# A nanobody against a DUF4128 domain-containing protein

The nanobody covers a helical face near the N-terminus of its target, a DUF4128 domain-containing protein from Hyphomicrobiales, along with a neighboring loop and nearby strand residues. The surface mixes charged side chains with small and hydrophobic ones.

Target sequence: MPASGINGKIGDALEGHLVAFVTDRALPVYWLNKTGPSPTPPTYLETSLTRNNTRPTAFRTDTLKGLFQISVRSPLGVGNNPADEIADALVTLYARGTWITRDGITVRVANSWAAGPFKDDTRWHVPVIVDWFVQNNL

Starting nanobody: EVQLVESGGGLVQAGGSLRLSCAASGSPVSDYISGWYRQAPGKQRVVVASILTDGSTAYSNSVKGRFTISRDNAKNTVYLQMNSLKPEDTAVYYCWLRKSFGPEYWGQGTQVTVSS

Backbone model:
Amino acid sequence: MPASGINGKIGDALEGHLVAFVTDRALPVYWLNKTGPSPTPPTYLETSLTRNNTRPTAFRTDTLKGLFQISVRSPLGVGNNPADEIADALVTLYARGTWITRDGITVRVANSWAAGPFKDDTRWHVPVIVDWFVQNNL
Amino acid sequence: EVQLVESGGGLVQAGGSLRLSCAASGSPVSDYISGWYRQAPGKQRVVVASILTDGSTAYSNSVKGRFTISRDNAKNTVYLQMNSLKPEDTAVYYCWLRKSFGPEYWGQGTQVTVSS
């Protein structure tokens, strides 16, 4: 298999930045494109990554950007305080202006915030959104 | 294809030490974020230690100061040094390697039993 390209490095940088946080708290995570623990834990995180493609018509093609979402999910019926506390800590971890340098690239955080919570079929959900970019300066 | 072989588990008295090894083949471990997880009887599998591609490490609060994760790139092996073991550390320990857009790999697990 070939080595990770730029997209894989971006994912590794963003998820790598989360590793210490979740390890410290023993938080289960459903990582990008992976199956998670079974049975489903009471409280867990799930990550997703979206990259905005650089368009051929863009005048600046040296900047990649997108969103990294960390969904905090907790059981219904226990209130949202534990999920809100985790979400607030994640916003701090990915504060505006954070630089994540890993594997020869730097991913920069333009902004992060906790979106409005909602309940799903079985879970309380607090999405944390990380607006990131990479300047290609080879 | 990466394959992971764990070793070093066993029975040990409280206060004792064990060193777990996770020997990898098929790809350099240094290309992966690596972790050690444990699963106690009747409990969820949880992470206890992680080592990133840049060599930085993290530990859960329950093991900080007692466990050390390390990586030997020449031997292509990830280690977990477990000191001051407690009965609460009794679990099956798994090593794990991951990339965001590549496959993830798990070891078969090695039993650690800490008697009081």
């Amino acid at each position: 298999m070939p080595a990770s390209g730029i997209n894989g490095k971006i994912g590794d940088a963003l998820e790598g930045h989360l590793v210490a946080f979740v390890t410290d708290r023993a938080l289960p995570v459903y990582w990008l494109n992976k199956t998670g623990p079974s049975p489903t834990p009471p409280t867990y995180l799930e990550t997703s990554l979206t990259r905005n493609n650089t368009r051929p018509t863009a005048f600046r093609t040296d900047t990649l950007k997108g969103l990294f979402q960390i969904s905090v999910r907790s059981p219904l019926g226990v209130g949202n305080n534990p999920a809100d506390e985790i979400a607030d800590a994640l916003v701090t971890l990915y504060a505006r202006g954070t630089w994540i340098t890993r594997d020869g690239i730097t991913v920069r955080v333009a902004n992060s915030w906790a979106a409005g919570p909602f309940k799903d079929d079985t879970r309380w959900h607090v999405p944390v959104i990380v607006d990131w970019f990479v300047q290609n300066n080879l | 294809e990466v394959q992971l072989v764990e070793s070093g588990g066993g029975l040990v008295q409280a206060g004792g030490s064990l060193r777990l090894s996770c020997a990898a083949s098929g790809s350099p471990v240094s290309d992966y974020i690596s972790g050690w997880y444990r699963q106690a009887p009747g409990k969820q599998r949880v992470v206890v230690a992680s080592i990133l591609t840049d060599g930085s490490t993290a530990y859960s609060n329950s093991v900080k100061g007692r466990f050390t994760i390390s990586r030997d790139n020449a031997k292509n092996t990830v280690y977990l040094q477990m000191n001051s073991l407690k009965p609460e550390d009794t679990a099956v320990y798994y090593c794990w390697l991951r990339k965001s857009f590549g496959p993830e790999y798990w070891g078969q697990g090695t039993q650690v039993t800490v008697s009081s």

All structures and binding effects described here come from computation, not from experiment. Numbering is sequential along each chain, without an antibody scheme. Each step tests a substitution in the binder against the baseline, the best design up to that point.

## Step 1: D to F at position 54

With D to F at position 54 in CDR2, predicted binding is much weaker. The aspartate forms a salt bridge with the target's R102, whereas the variant has no reliable bound arrangement. A bulky, uncharged ring may fit poorly at this polar spot.

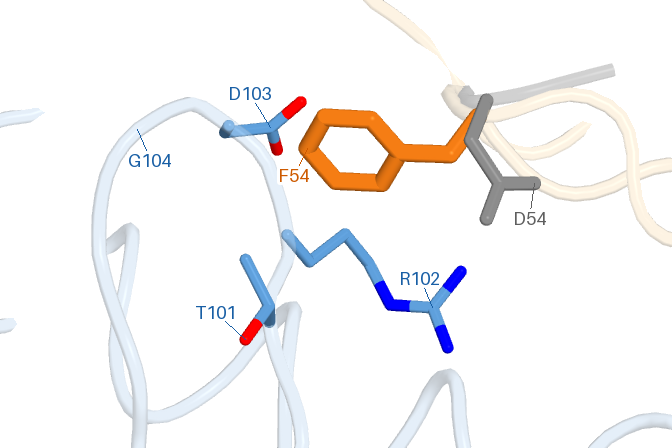
D to F at position 54, overlaid on the baseline pose near target R102 and D103, with the old side chain gray, the new one orange and target residues blue. The close-ups each come from a single predicted structure, whose polar contacts are dashed; only those that persist from model to model count as bonds in the text.

## Step 2: S to I at position 100

The substitution S to I at position 100 in CDR3 makes the modelled interface deteriorate sharply. Serine nestles against the target's G11 and D12 and hydrogen-bonds to both, and to E15 and K34. Branched isoleucine lacks the hydroxyl and probably crowds the site, leaving the binder's placement uncertain.

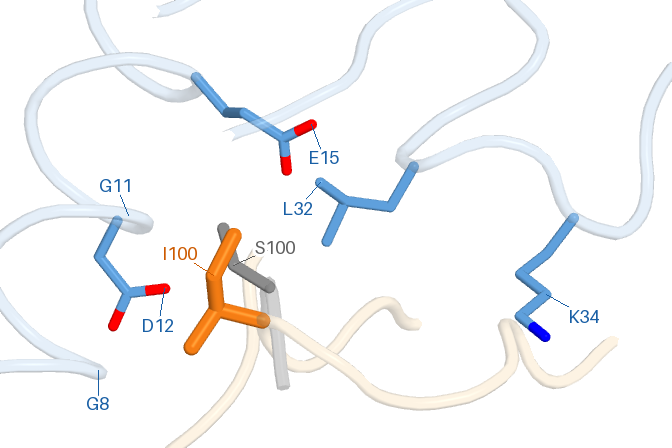
S to I at position 100, with target G11, D12, E15 and K34.

## Step 3: L to Y at position 52

Changing L to Y at position 52 in CDR2 gives far weaker predicted binding. Leucine rests on the target helix at G16 and V19. No dependable complex emerges with tyrosine, perhaps because its rigid ring cannot settle into the same shallow space.

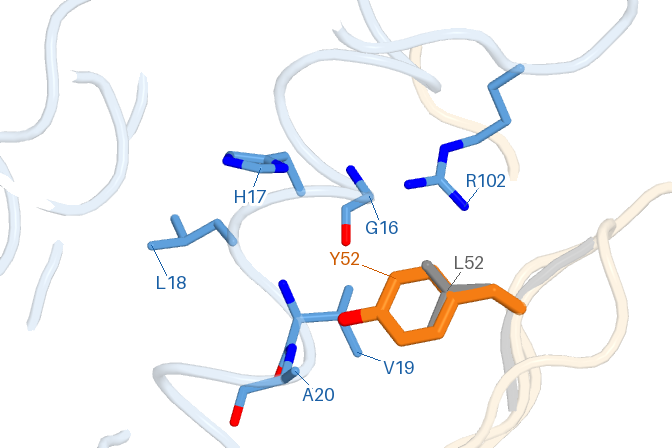
L to Y at position 52, superimposed on the baseline pose beside target G16, V19 and A20.

## Step 4: R to D at position 98

After R to D at position 98 in CDR3, the modelled interface deteriorates severely. Arginine forms a salt bridge with the target's E15 and lies against W31 and K34. The variant cannot be placed with confidence, plausibly because aspartate is too short to cover these residues and repels E15.

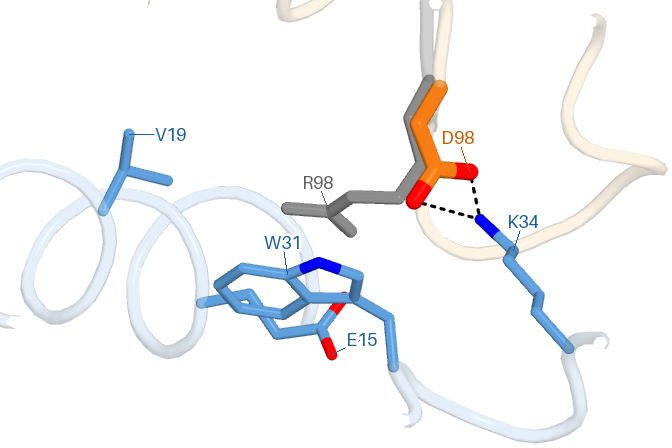
R to D at position 98, among target E15, V19, W31 and K34.

## Step 5: L to A at position 52

For L to A at position 52, predicted binding is much weaker, and the docking becomes unreliable. Alanine probably leaves a gap over the target's G16 and V19. Together with the tyrosine result, this suggests a need for a side chain of about leucine's size.

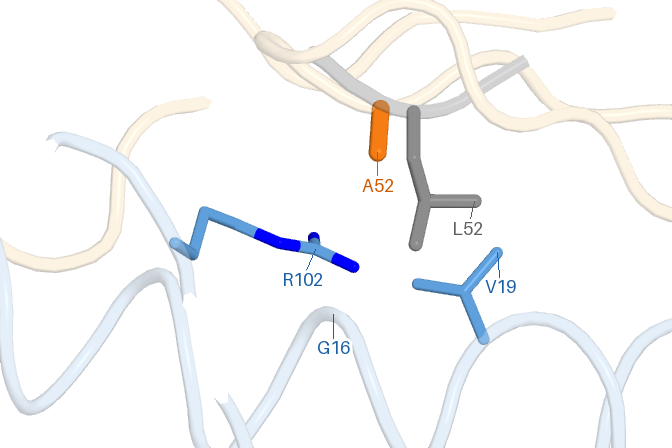
L to A at position 52, near target G16, V19 and R102.

## Step 6: F to H at position 101

The substitution F to H at position 101 in CDR3 leaves predicted binding about the same. Phenylalanine contacts the target's N7, G8 and L49, while the more polar histidine only grazes N33. The binder's R98 and K99 also lose contacts with target K34, and its S100 loses a hydrogen bond to target G11. The contacts do not explain why this costs so little, and phenylalanine stays.

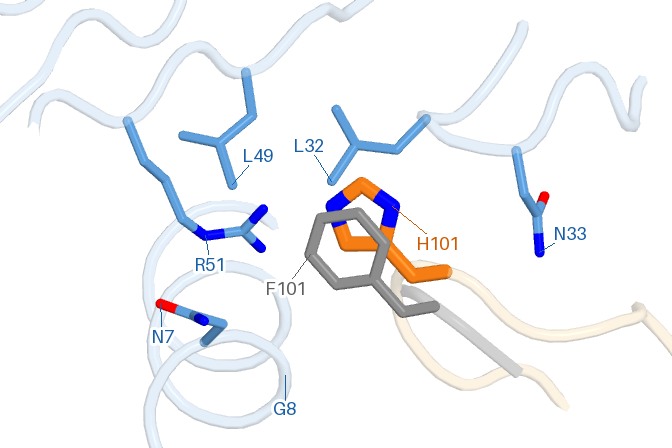
F to H at position 101, with target N7, G8, N33 and L49.

## Step 7: I to E at position 33

With I to E at position 33 in CDR1, the modelled interface deteriorates badly. Isoleucine makes a hydrophobic contact with the target's V19, and the glutamate variant finds no convincing pose. Burying a charge against valine, near the target's acidic D12, is a likely cause.

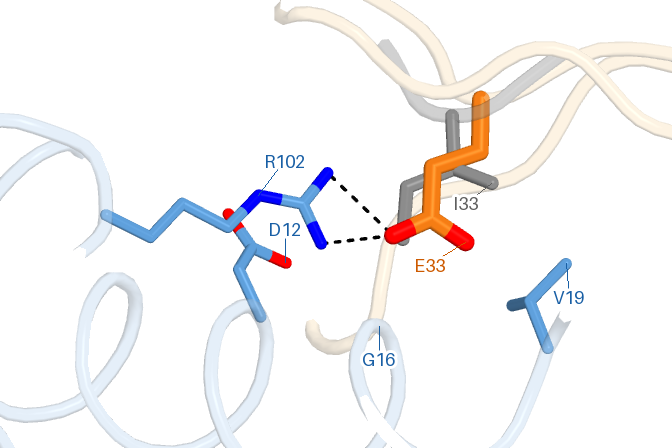
I to E at position 33, beside target D12, G16 and V19.

## Step 8: E to Q at position 104

Changing E to Q at position 104 in CDR3 makes little difference to predicted binding. Both side chains lie against the target's K34, so the negative charge appears dispensable. The baseline keeps its glutamate.

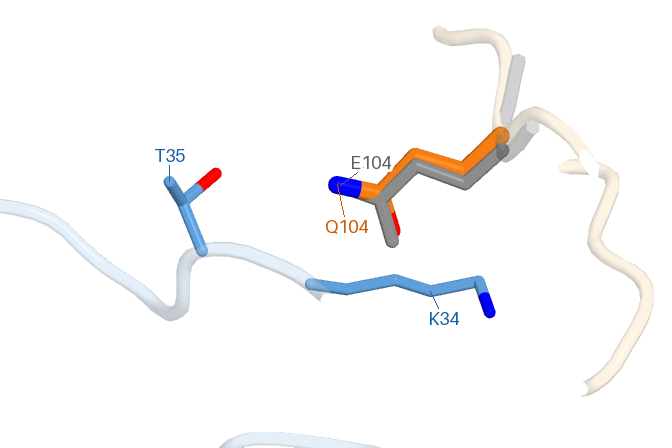
E to Q at position 104, next to target K34 and T35.

## Step 9: P to I at position 28

After P to I at position 28 in CDR1, the modelled interface is essentially unchanged. Neither residue makes lasting contact with the target, which fits the neutral result. Proline is retained.

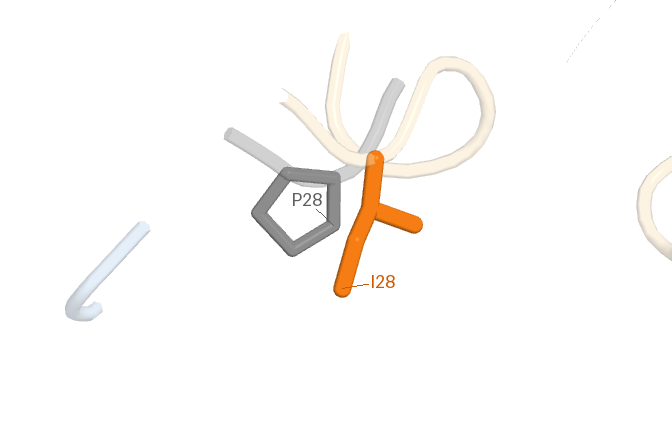
P to I at position 28, with no target residue near enough to draw.

## Step 10: E to H at position 104

For E to H at position 104, predicted binding is far weaker. Glutamate leans on the target's K34, but with histidine the complex is poorly defined. Since neutral glutamine is tolerated, the ring's shape is a likelier cause than the lost charge.

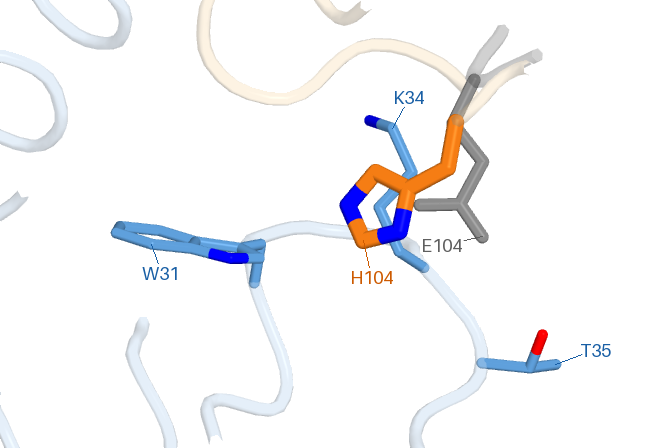
E to H at position 104, laid over the baseline pose near target W31, K34 and T35.

## Step 11: K to E at position 99

The substitution K to E at position 99 in CDR3 makes predicted binding much weaker, with no trustworthy pose. The binder's lysine hydrogen-bonds to the target's K34 through its backbone, which glutamate could also do, so that contact does not explain the result. Repulsion from the target's nearby D12 is one possibility.

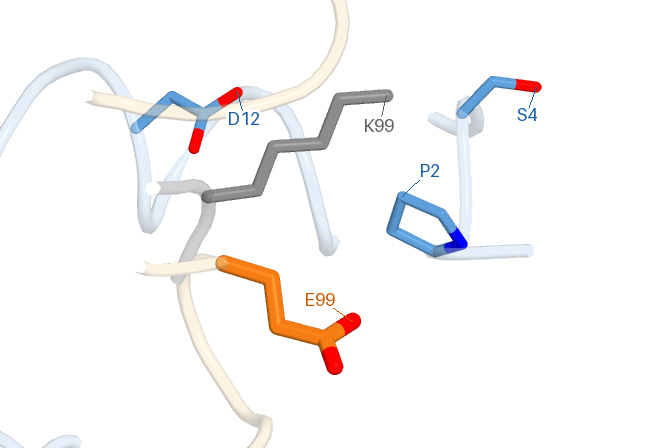
K to E at position 99, with target P2, S4 and D12.

## Step 12: S to M at position 100

With S to M at position 100, the modelled interface deteriorates greatly, and the binder has no settled position. Methionine is flexible but, like isoleucine, cannot replace the hydroxyl's bonds to the target's D12 and E15. Both results suggest a site suited to a small polar residue.

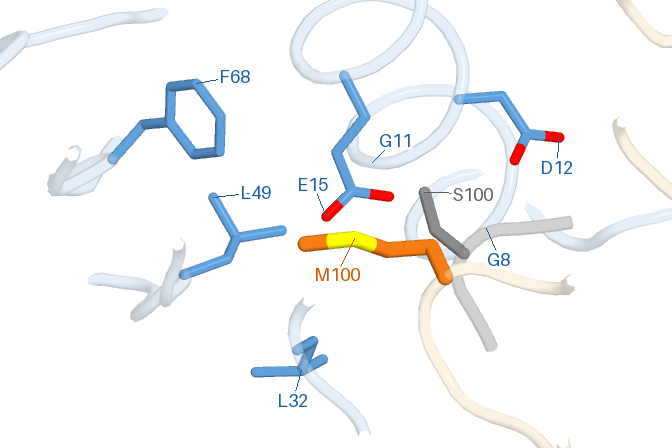
S to M at position 100, among target G11, D12, E15 and L32.

## Step 13: Y to K at position 59

Changing Y to K at position 59 in CDR2 gives stronger predicted binding. Both residues only brush the target's T23 and D24. Nearby, the binder's N61 gains a hydrogen bond to the D24 backbone, while its S60 loses a backbone bond to T23. A positive charge near D24 may help, but the contacts offer no clear explanation. The baseline now includes K59.

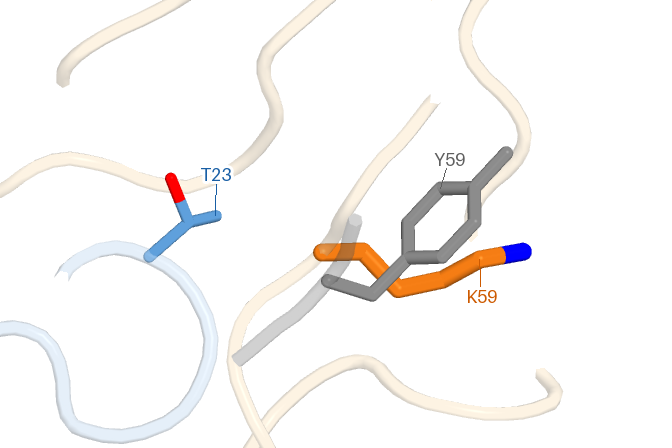
Y to K at position 59, beside target T23.

## Step 14: I to L at position 33

After I to L at position 33, predicted binding is comparable to the baseline's. Leucine preserves the contact with the target's V19, and the binder's W96 gains contact with target W31. Set against the glutamate result, this suggests that hydrophobicity matters more here than branching. Isoleucine remains.

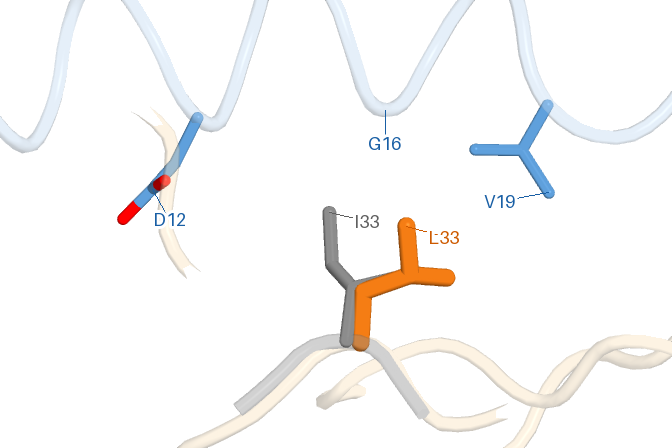
I to L at position 33, near target D12, G16 and V19.

## Step 15: L to W at position 52

For L to W at position 52, the modelled interface deteriorates drastically. In this baseline, leucine touches the target's G16, V19 and R102, while the tryptophan variant cannot be positioned reliably. With alanine and tyrosine also poorly tolerated, a narrow size preference seems likely.

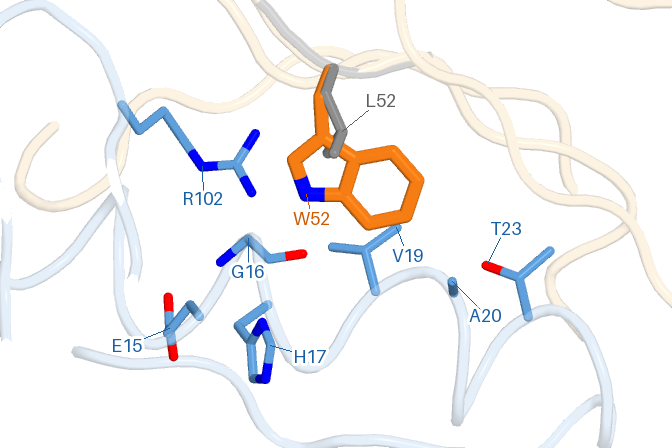
L to W at position 52, overlaid on the baseline pose near target G16, V19, A20 and R102.

## Step 16: G to Y at position 102

With G to Y at position 102 in CDR3, the modelled interface improves. Glycine offers only a backbone hydrogen bond to the target's K34. Tyrosine reaches the target's N-terminus, covering M1, P2 and A3 and hydrogen-bonding to the backbone of M1 and A3, and this added surface may explain the gain.

The binder's Y32, S50 and W96 also gain contact with target P2, T23 and W31, respectively. Its Q44 and N61 lose hydrogen bonds, and its R98 loses contact with target K34. Y102 joins K59 in the baseline.

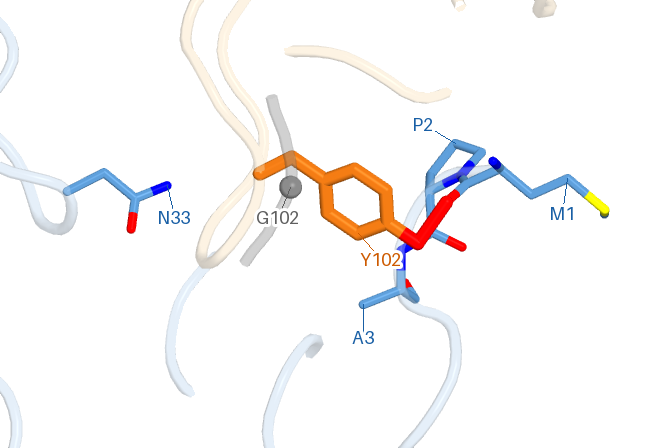
G to Y at position 102, with target M1, P2, A3 and N33.

## Step 17: R to F at position 98

The substitution R to F at position 98 makes predicted binding stronger. Arginine has a salt bridge to the target's E15, a hydrogen bond to the L32 backbone and contact with W31. Phenylalanine gives up the polar bonds but sits against E15, V19, W31 and K34. Filling this partly hydrophobic hollow seems to matter more than pairing charges, which also fits the aspartate result.

Elsewhere, the binder's Q44 gains contact with target P39, and its K99 regains the backbone bond to target K34. Binder D54 loses its salt bridge to target R102, and binder Y32 and W96 lose their contacts with target P2 and W31. F98 is carried forward.

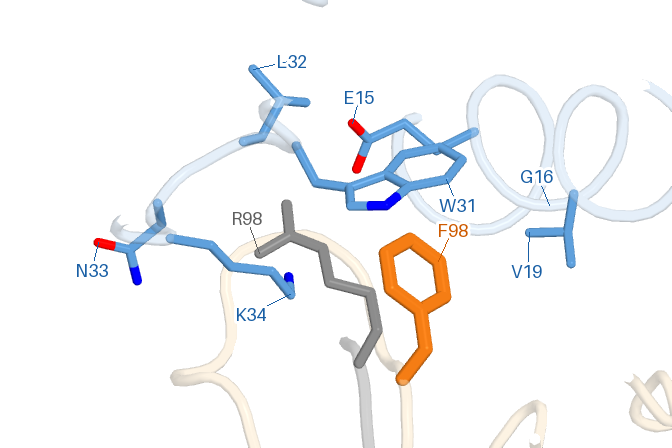
R to F at position 98, among target E15, V19, W31 and K34.

## The resulting design

The best design combines Y to K at position 59, G to Y at position 102 and R to F at position 98. Its predicted binding is far stronger than the starting nanobody's, and its interface is modelled with confidence.

Final nanobody: EVQLVESGGGLVQAGGSLRLSCAASGSPVSDYISGWYRQAPGKQRVVVASILTDGSTAKSNSVKGRFTISRDNAKNTVYLQMNSLKPEDTAVYYCWLFKSFYPEYWGQGTQVTVSS

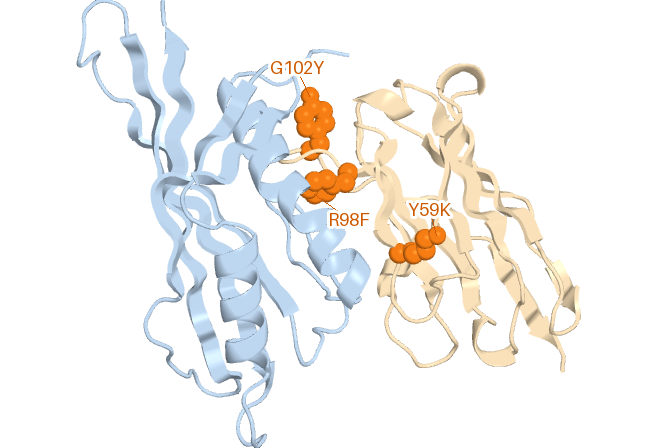
The final complex, with the target pale blue, the binder pale orange and the substituted side chains as orange spheres.

## What the target wants from a binder

The predictions favor an interface built around CDR3. Binder position 100 suits a small polar residue such as serine against the target's G11, D12 and E15. Position 98 suits phenylalanine between target V19 and W31, and position 33 suits isoleucine or leucine on target V19. The binder's V47, S50 and A58 meet target T23, and its Q44 meets target P39 and P41, though these positions are untested.

Lysine at binder position 59 and tyrosine at 102 are favored for less certain reasons. In the final model, Y102 holds a backbone bond to target K34 without steady N-terminal contacts. The binder's L52 and D54 also lack steady contacts there, yet every replacement tried on earlier baselines is strongly disfavored. Position 101 tolerates histidine, 104 glutamine and 28 isoleucine.

The predictions argue against acidic residues at binder positions 33, 98 and 99, larger hydrophobic side chains at 100, alanine or large aromatics at 52, phenylalanine at 54 and histidine at 104.